# Reshaping a minibinder against a fungal transcription factor domain-containing protein

A tryptophan projects from a loop at one end of this binding site, its broad indole ring lying beyond a stretch of aspartates and arginines. It belongs to a transcription factor domain-containing protein from leotiomyceta, of which the sequence shown may be a single domain.

Target: MTTILDIPGSNPPNAFSTPIQALTSSKHSSTPAPDETATNIVNSVTSSPDPARALWELWDAFFTAVASSSTSHEPLLALLDALHAQPPTQLNVRARFKAERQLSSYIGADGNLHWQTLPRFSAQWRDVHDILEAWRDWDGVRDSGAGDSRTVSTVGSSGGEYFLRFCIFSAALLKATKGKDNGHSIWVFYACRDVLEREGPQSCPPKAHRMSSEQVWALDVRVAAIWMRDGGRALWEADYEGLRRHWAAALDEKTELWPRENGLTRERWLFWGNRLRALSIEGNLDKETVAVVIEAAEVVSGILVGDSNFGY

Starting binder: MSDAIEQFVLRFLRLFRQTKKALIRDGATDDELEDFRERMFKLYRRELKQRERRADDDDDDDR

Structure prediction before any mutation:
């Protein structure tokens, strides 16, 4: 059994855990292609007497692999592409009545489950995000023993490291999909609003087995920088009227450093770029975080200059 | 190795996942799951804040 994500309410490893984790192992170049894995997954879900439960287990195993992998997420992105390309598939006859009601958003007029919608992926993504965010400041056990752990995110034993890996994956997915889903692109805005529009860490009394507020701040700055670096273009190019239709309240929320109700404007982007540059100079951030913050600031600058001059 | 707040967080997250799995088993729709999620995380934030306040009071009450 290879479950590494020890989060409250985590299930034991399931039938999807091994095939998915095999994709992230660099030791076995003879592992099945993502297309074969996707076909086996589809067959398992659609033959199940409870397809909605099978989907829950699928995404649980998938996001566990995301959070526990210290290597490239490229094979997991390839699996999503392979699943997205699967044809609509017929559900188990015994499950069909219940599943048609539960999964109605993902079942077409043909009565088949449509994999191009990645059934329940986005909803479970949000659950995992909220779970990992809620646990991100828990620095339970330092495990390497020998090293300086000021770069608390270098070991896969803390809530912060799991959250960081999840956010790295999520931003890479947004980049790869070029922001086709406004419900994904808005998360660049959330990260920038909630972090770059705050002065700094909030004062909290220290607690056992929790990161200090300064450490959580540094993690959150790194996460916001990753979202901007990899997803900023997607947010910039998003259909603003579509964004306002669903997220006007969030876009117009006044914040500590942006006490204005002017949504998503060029001035706000410039402010975020200036905040990223200011944060890169502070002596509290580790070298790896500073590097990402600088890259994110360069992305903002490139967006603002390119938009005014030229497009390819 | 655990304190009361850590144990609360662990128990809450376990309860959230176990209850969501049961709702799926019992046929919950996407709308019902979203309503459940919203109410649970609202409760979580309220309870966490209350427990952190009690921990601070105990630390202050060292006299």
């Amino acid at each position: 059994m290879t479950t590494i994500l020890d989060i409250p309410g985590s299930n034991p490893p399931n039938a999807f855990s091994t095939p998915i984790q095999a994709l992230t192992s660099s030791k076995h170049s003879s592992t099945p292609a993502p297309d074969e894995t996707a076909t086996n997954i589809v067959n398992s879900v659609t033959s199940s007497p409870d397809p909605a439960r099978a989907l829950w287990e699928l995404w649980d195993a998938f996001f566990t692999a995301v959070a526990s992998s210290s290597t490239s997420h490229e094979p997991l992105l390839a699996l999503l592409d392979a699943l997205h390309a699967q044809p609509p598939t017929q559900l188990n006859v015994r499950a069909r009545f219940k599943a048609e009601r539960q999964l109605s958003s993902y079942i077409g007029a043909d009565g088949n489950l449509h994999w191009q919608t990645l059934p329940r992926f986005s909803a479970q993504w949000r659950d995992v995000h909220d779970i990992l965010e809620a646990w991100r400041d828990w620095d339970g056990v330092r495990d390497s023993g020998a090293g300086d752990s000021r770069t608390v995110s270098t070991v896969g034993s803390s809530g912060g490291e799991y959250f960081l890996r999840f956010c790295i994956f999520s931003a890479a997915l947004l980049k790869a999909t070029k922001g086709k889903d406004n419900g994904h692109s808005i998360w660049v805005f959330y990260a920038c609003r909630d972090v770059l529009e705050r002065e700094g860490p909030q004062s909290c009394p220290p607690k056992a087995h929790r990161m200090s507020s300064e450490q959580v701040w540094a993690l959150d700055v790194r996460v916001a920088a990753i979202w901007m670096r990899d997803g900023g273009r997607a947010l910039w190019e998003a259909d603003y009227e579509g964004l306002r239709r669903h997220w006007a309240a969030a876009l117009d929320e006044k914040t500590e450093l942006w006490p204005r109700e002017n949504g998503l404007t060029r001035e706000r982007w410039l402010f975020w770029g200036n905040r990223l540059r200011a944060l890169s100079i502070e002596g509290n951030l580790d070298k790896e975080t500073v590097a990402v913050v600088i890259e994110a600031a360069e992305v903002v600058s490139g967006i603002l200059v390119g938009d005014s001059n030229f497009g390819y | 190795m655990s304190d009361a707040i850590e144990q609360f967080v662990l128990r809450f997250l376990r309860l959230f996942r176990q209850t969501k799995k049961a709702l799926i088993r019992d046929g919950a729709t996407d709308d019902e799951l979203e309503d459940f999620r919203e109410r649970m995380f609202k409760l979580y934030r309220r309870e966490l804040k209350q427990r952190e306040r009690r921990a601070d009071d105990d630390d202050d009450d060292d006299r």

That tryptophan is target W138. The 63-residue binder met the site with two helices, and each mutant was built from and compared with the incumbent, the best design up to that point. All structures and binding changes here are computational predictions, not observations.

## R to K at position 14, K to Y at position 20

In the binder's first helix, R14 had no lasting target contact, while K20 lay against target W56 and formed a salt bridge with D127. All told, this mutant was predicted to bind more weakly. It could not be placed reliably. Tyrosine cannot make that salt bridge, a plausible cause, although the substitutions were not separated.

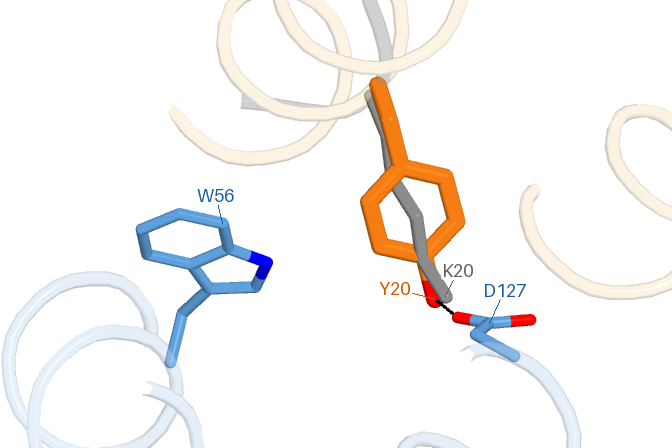
K to Y at position 20 beside target W56 and D127, with the old side chain gray, the new one orange and target residues blue. Only one of the repeated predictions is pictured each time, with dashes for its possible hydrogen bonds; the discussion ignores those that don't recur across predictions.

## R to D at position 37

Binder R37, in the second helix, formed salt bridges with target D127 and D130, and rested against R126 while hydrogen bonding to its backbone. The model suggested that the substitution left affinity lower than before. No dependable binding geometry emerged, probably because a negative charge now faced the aspartates.

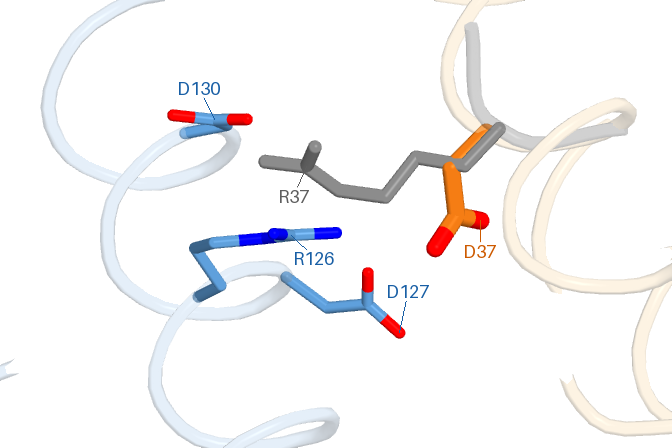
R to D at position 37, overlaid on the earlier pose, with target R126, D127 and D130.

## F to Y at position 16, K to L at position 20

Binder F16, in the first helix, pressed against target D127 and I131, near K20's contacts with D127 and W56. With these substitutions, predicted affinity decreased, and the mutant's placement was uncertain. Losing the positive charge at 20 may again have mattered, as may the hydroxyl added at 16.

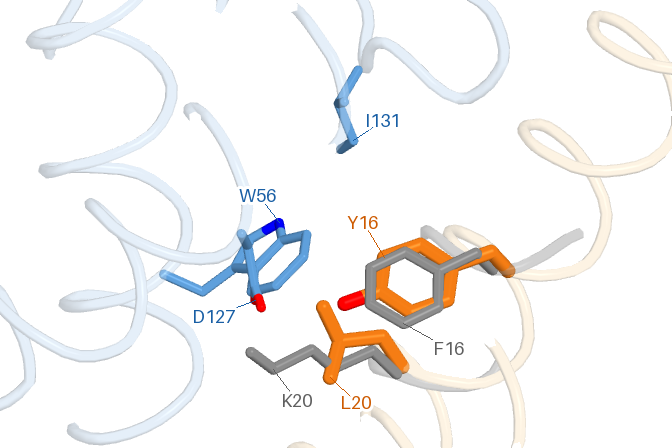
F to Y at position 16 and K to L at position 20, overlaid on the earlier pose, with target W56, D127 and I131.

## E to S at position 52

Binder E52, late in the second helix, formed a salt bridge with target R210. The mutant was expected to gain affinity and became the incumbent. S52 made no persistent contact, so the contacts did not explain the gain. Exposed salt bridges can be worth little, since water competes for both charges.

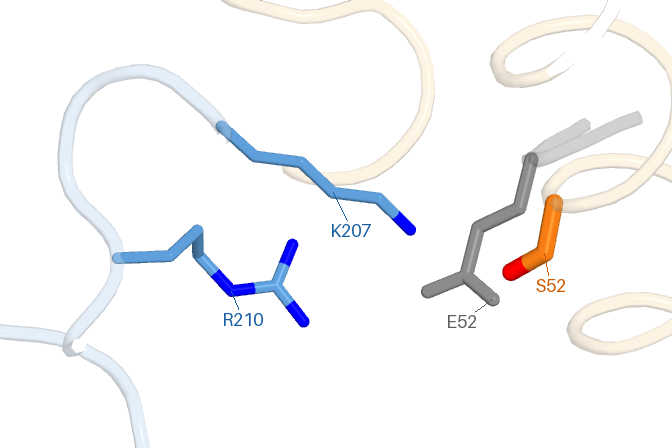
E to S at position 52, with target K207 and R210.

## I to T at position 24, L to M at position 33

Binder I24, near the end of the first helix, nestled against target A52, R53 and W56, its backbone hydrogen bonding to Q102. L33, in the second helix, grazed target R120. Overall, the mutant bound far more weakly in the model, and its position was unresolved. Smaller, polar threonine may have covered the W56 patch poorly, though methionine could share the blame.

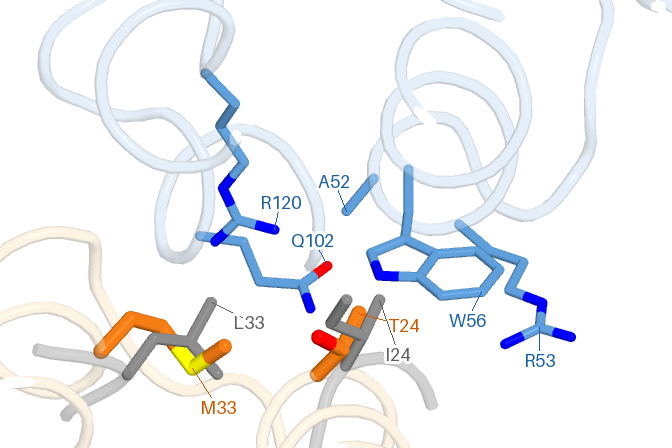
I to T at position 24 and L to M at position 33, with target A52, R53, W56, Q102 and R120.

## E to D at position 6, D to Y at position 30

Binder E6, in the first helix, lay along target W135 and W138 and paired with R142. D30, opening the second helix, formed a salt bridge with target R120 and hydrogen bonded to Y106. The model put affinity far lower than before and offered no trustworthy pose. Aspartate's shorter reach at 6, or bulk replacing charge at 30, could have been responsible.

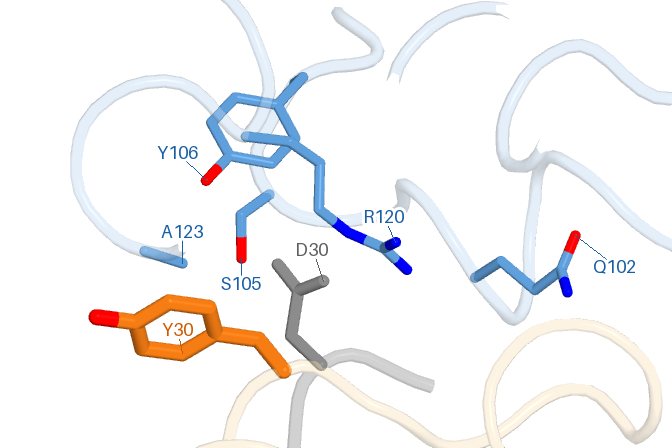
D to Y at position 30, with target Y106, R120 and their neighbors.

## I to V at position 5

Binder I5, early in the first helix, only brushed target R210 in this incumbent. After the substitution, computed affinity roughly held, and the incumbent stayed. V5 had no lasting contact, while binder F16 picked up target I131. The deleted carbon had apparently contributed little.

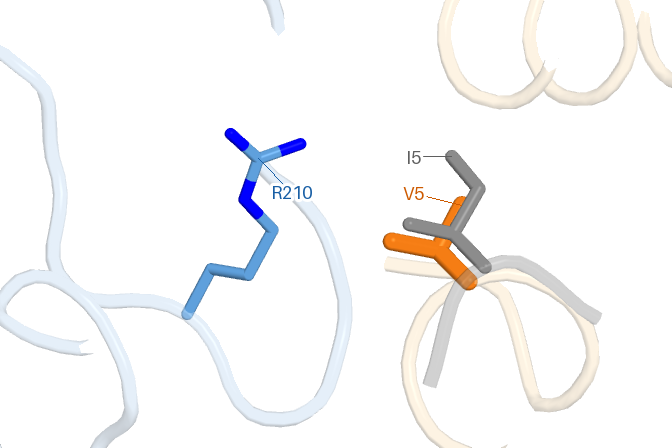
I to V at position 5, with target R210.

## E to K at position 6, F to L at position 41

Binder E6 touched target W135, W138 and R142, while F41, midway along the second helix, leaned on target D130. The mutant was predicted to lose affinity, and no clear pose was found. Lysine might have been repelled by R142, or leucine might have filled the ring's space poorly.

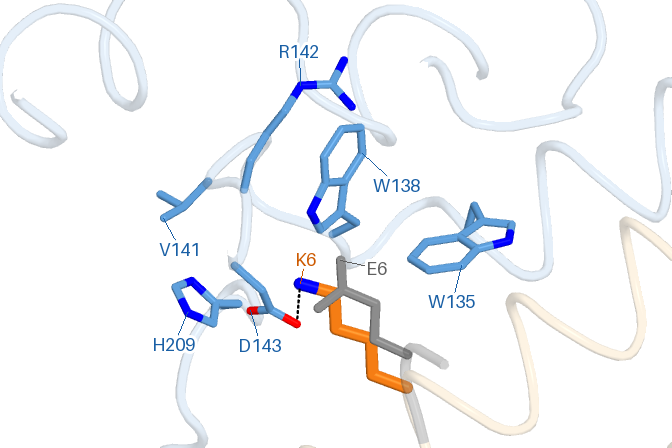
E to K at position 6, with target W135, W138, R142 and their neighbors.

## F to Y at position 41

This substitution added just a hydroxyl to binder F41, the ring resting on target D130. All told, the mutant was computed to bind far more weakly, and it lacked a reliable placement. Together with the leucine mutant, this suggested a close fit to phenylalanine, perhaps without room or a partner for a hydroxyl.

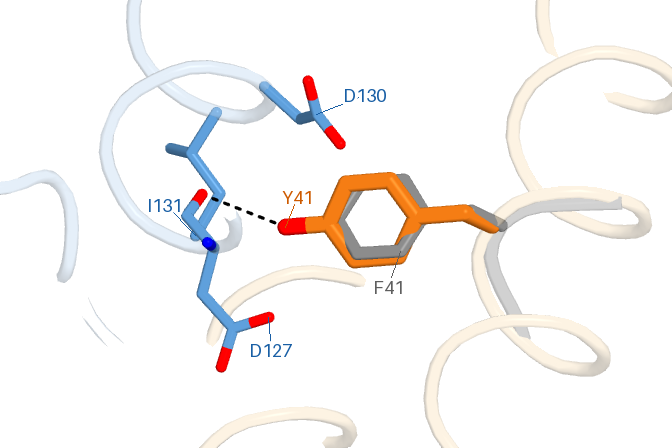
F to Y at position 41, with target D127, D130 and I131.

## R to D at position 25

Binder R25, at the end of the first helix, engaged the target only through a backbone hydrogen bond to K98. The model suggested that the substitution left affinity far higher than before, and the mutant became the incumbent. D25 kept that bond and added a salt bridge with target R53, which likely outweighed its closeness to target D50. Elsewhere, binder V9 and F16 gained packing on target W138 and I131, while D30 lost Y106.

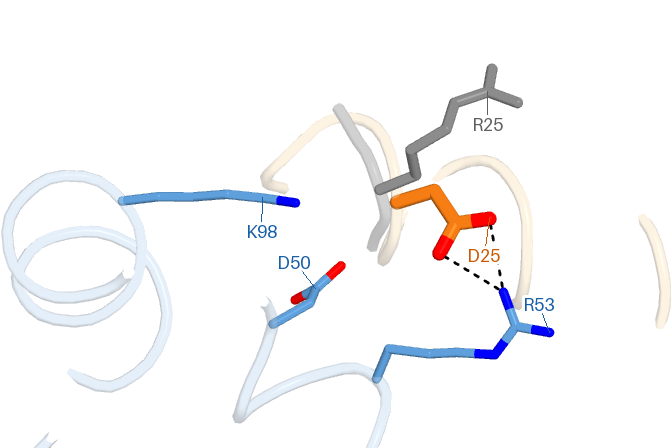
R to D at position 25, with target D50, R53 and K98.

## D to W at position 30, E to Q at position 32

At the start of the binder's second helix, D30 paired with target R120, while E32 had no regular partner. As a result of these substitutions, predicted affinity fell steeply, leaving no credible pose. Both mutants with an aromatic at 30 had fared poorly, hinting that a small acid suited R120, though each carried another change.

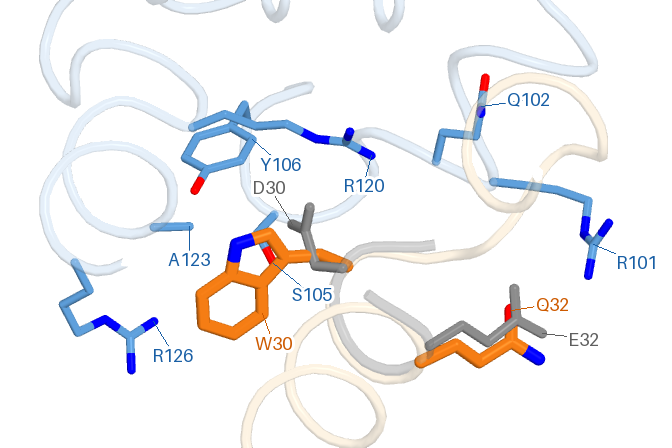
D to W at position 30 and E to Q at position 32, with target R101, Y106, R120 and their neighbors.

## R to W at position 45

Binder R45, in the second helix, made no consistent target contact. The mutant was expected to lose affinity and was set aside. W45 merely skimmed target E133, and binder V9 lost its packing on target W138. The large ring seemingly found no greasy surface to bury against.

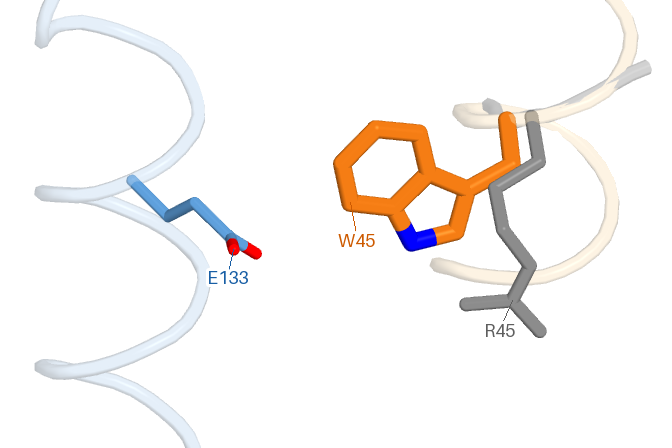
R to W at position 45, with target E133.

## I to L at position 24

Binder I24 still contacted target A52, R53, W56 and Q102. On balance, the mutant was predicted to bind far more weakly. L24 retained W56 and the backbone bond to Q102 but lost A52 and R53, and the binder shifted. Its R17 lost a salt bridge with target D60, and its A28 backbone switched from target R120 to Q102. Since leucine and isoleucine are equally large and similarly greasy, shape probably mattered.

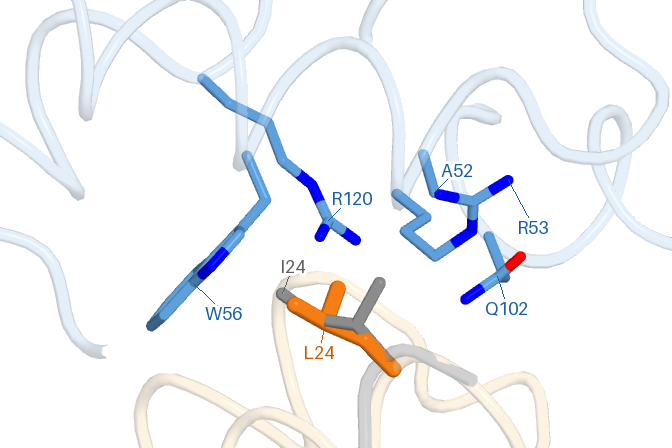
I to L at position 24, with target A52, R53, W56, Q102 and R120.

## R to V at position 14

In this incumbent, binder R14 touched target D6 and formed a salt bridge with it. The model left affinity about where it was, and the incumbent remained. V14 rested on target P8 instead, so either the contacts were comparable or neither mattered much.

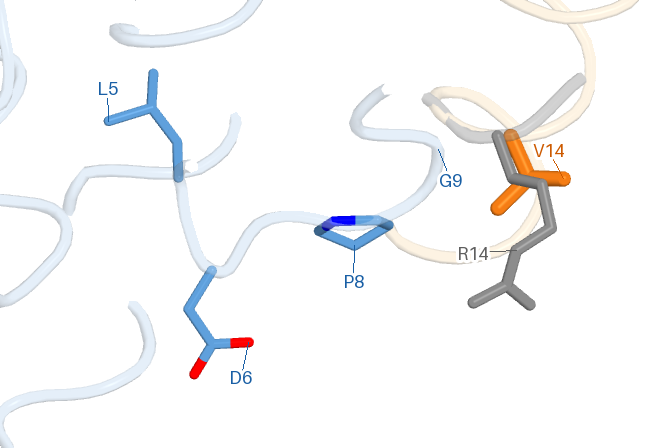
R to V at position 14, with target L5, D6, P8 and G9.

## G to Y at position 27, L to Q at position 33

Binder G27, in the loop between the helices, lightly touched target K98 and Q102, as L33 did R120. With these substitutions, computed affinity decreased sharply, and no pose was convincing. Tyrosine may have crowded or strained a turn suited to glycine, or glutamine may have disturbed packing at 33.

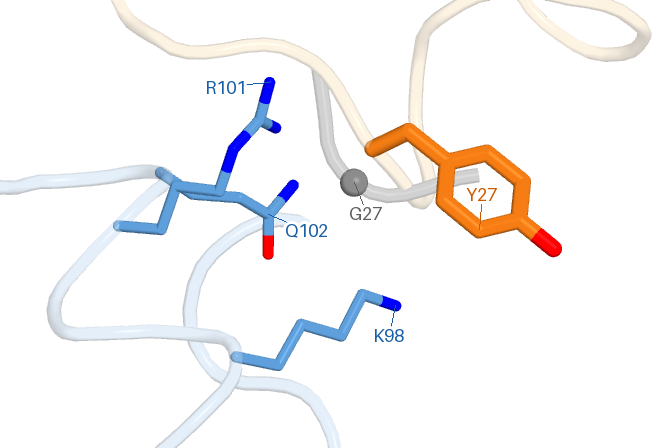
G to Y at position 27, overlaid on the earlier pose, with target K98, R101 and Q102.

## S to L at position 2, K to R at position 20

Binder S2, at the tip of the first helix, had no stable contact, while K20 paired with target D127. The mutant was predicted to gain affinity and became the incumbent. L2 settled against target W138, and R20 kept the salt bridge while also packing against D127. Either could have helped. Binder E6 also paired with target R210 and D30 regained Y106, while I24 lost R53 and E34 lost R126.

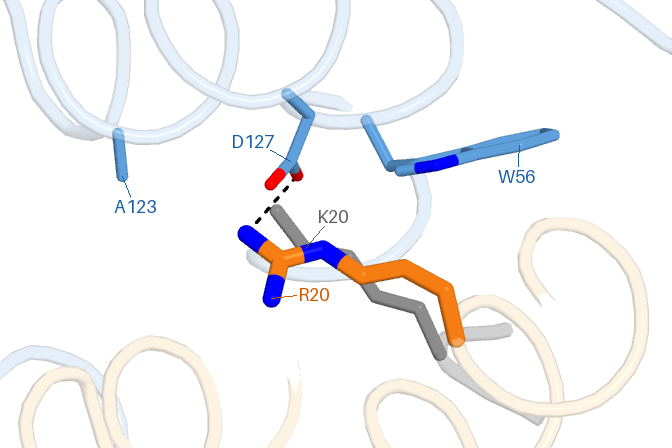
K to R at position 20, with target W56, A123 and D127.

## L to I at position 13, E to D at position 34

Binder L13, in the first helix, lay against target L5, I131 and A134, while E34, in the second, had no enduring contact. All told, the mutant bound about the same in the model and was not carried forward. I13 touched only target I131, and D34 remained unpartnered. Keeping a greasy side chain on I131 may have sufficed.

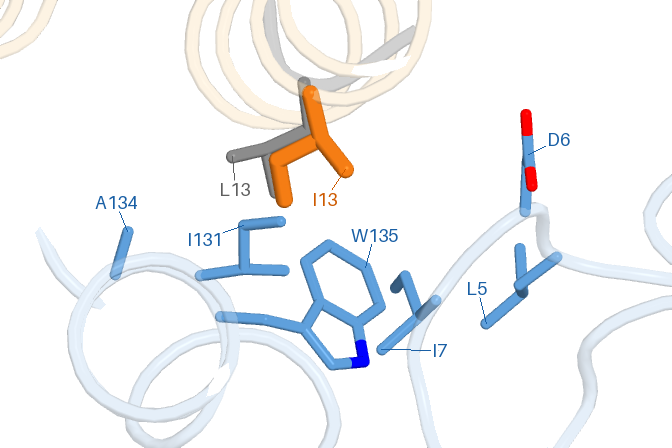
L to I at position 13, with target L5, I131, A134 and their neighbors.

## The resulting design

The best design carried S to L at position 2, K to R at position 20, R to D at position 25 and E to S at position 52. It was predicted to bind far more strongly than the start, through a confidently modelled interface in which S52 now touched target K207 and A208.

Final binder: MLDAIEQFVLRFLRLFRQTRKALIDDGATDDELEDFRERMFKLYRRELKQRSRRADDDDDDDR

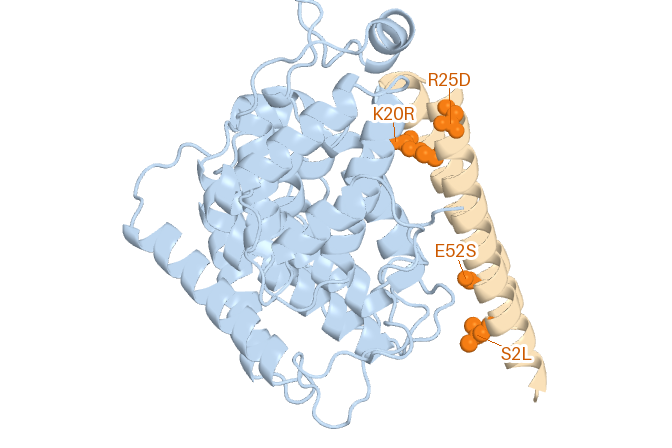
The final complex, with the target pale blue, the binder pale orange and side chains differing from the start as orange spheres.

## What this target wants

The predictions favored charges matched to local partners: an acid at binder position 25 for target R53, and arginine at 37 for the D127 and D130 patch. Less certainly, since those substitutions came in pairs, they favored a positive side chain at 20 for target D127, aspartate at 30 for R120 and glutamate at 6 beside W135 and W138.

For packing, they favored isoleucine at binder position 24 against target A52 and W56, and phenylalanine at 41 against D130 and I131. Binder L2, V9, L13 and F16 covered the greasy strip from target W138 to I131. Serine was preferred to glutamate at 52, while positions 5, 13, 14 and 34 tolerated the changes tried.

The predictions argued against an acid at 37, tryptophan at 45 and even conservative swaps at 24 and 41. More tentatively, they discouraged aromatics at 27 and 30, replacing L33, and removing the charge at 20.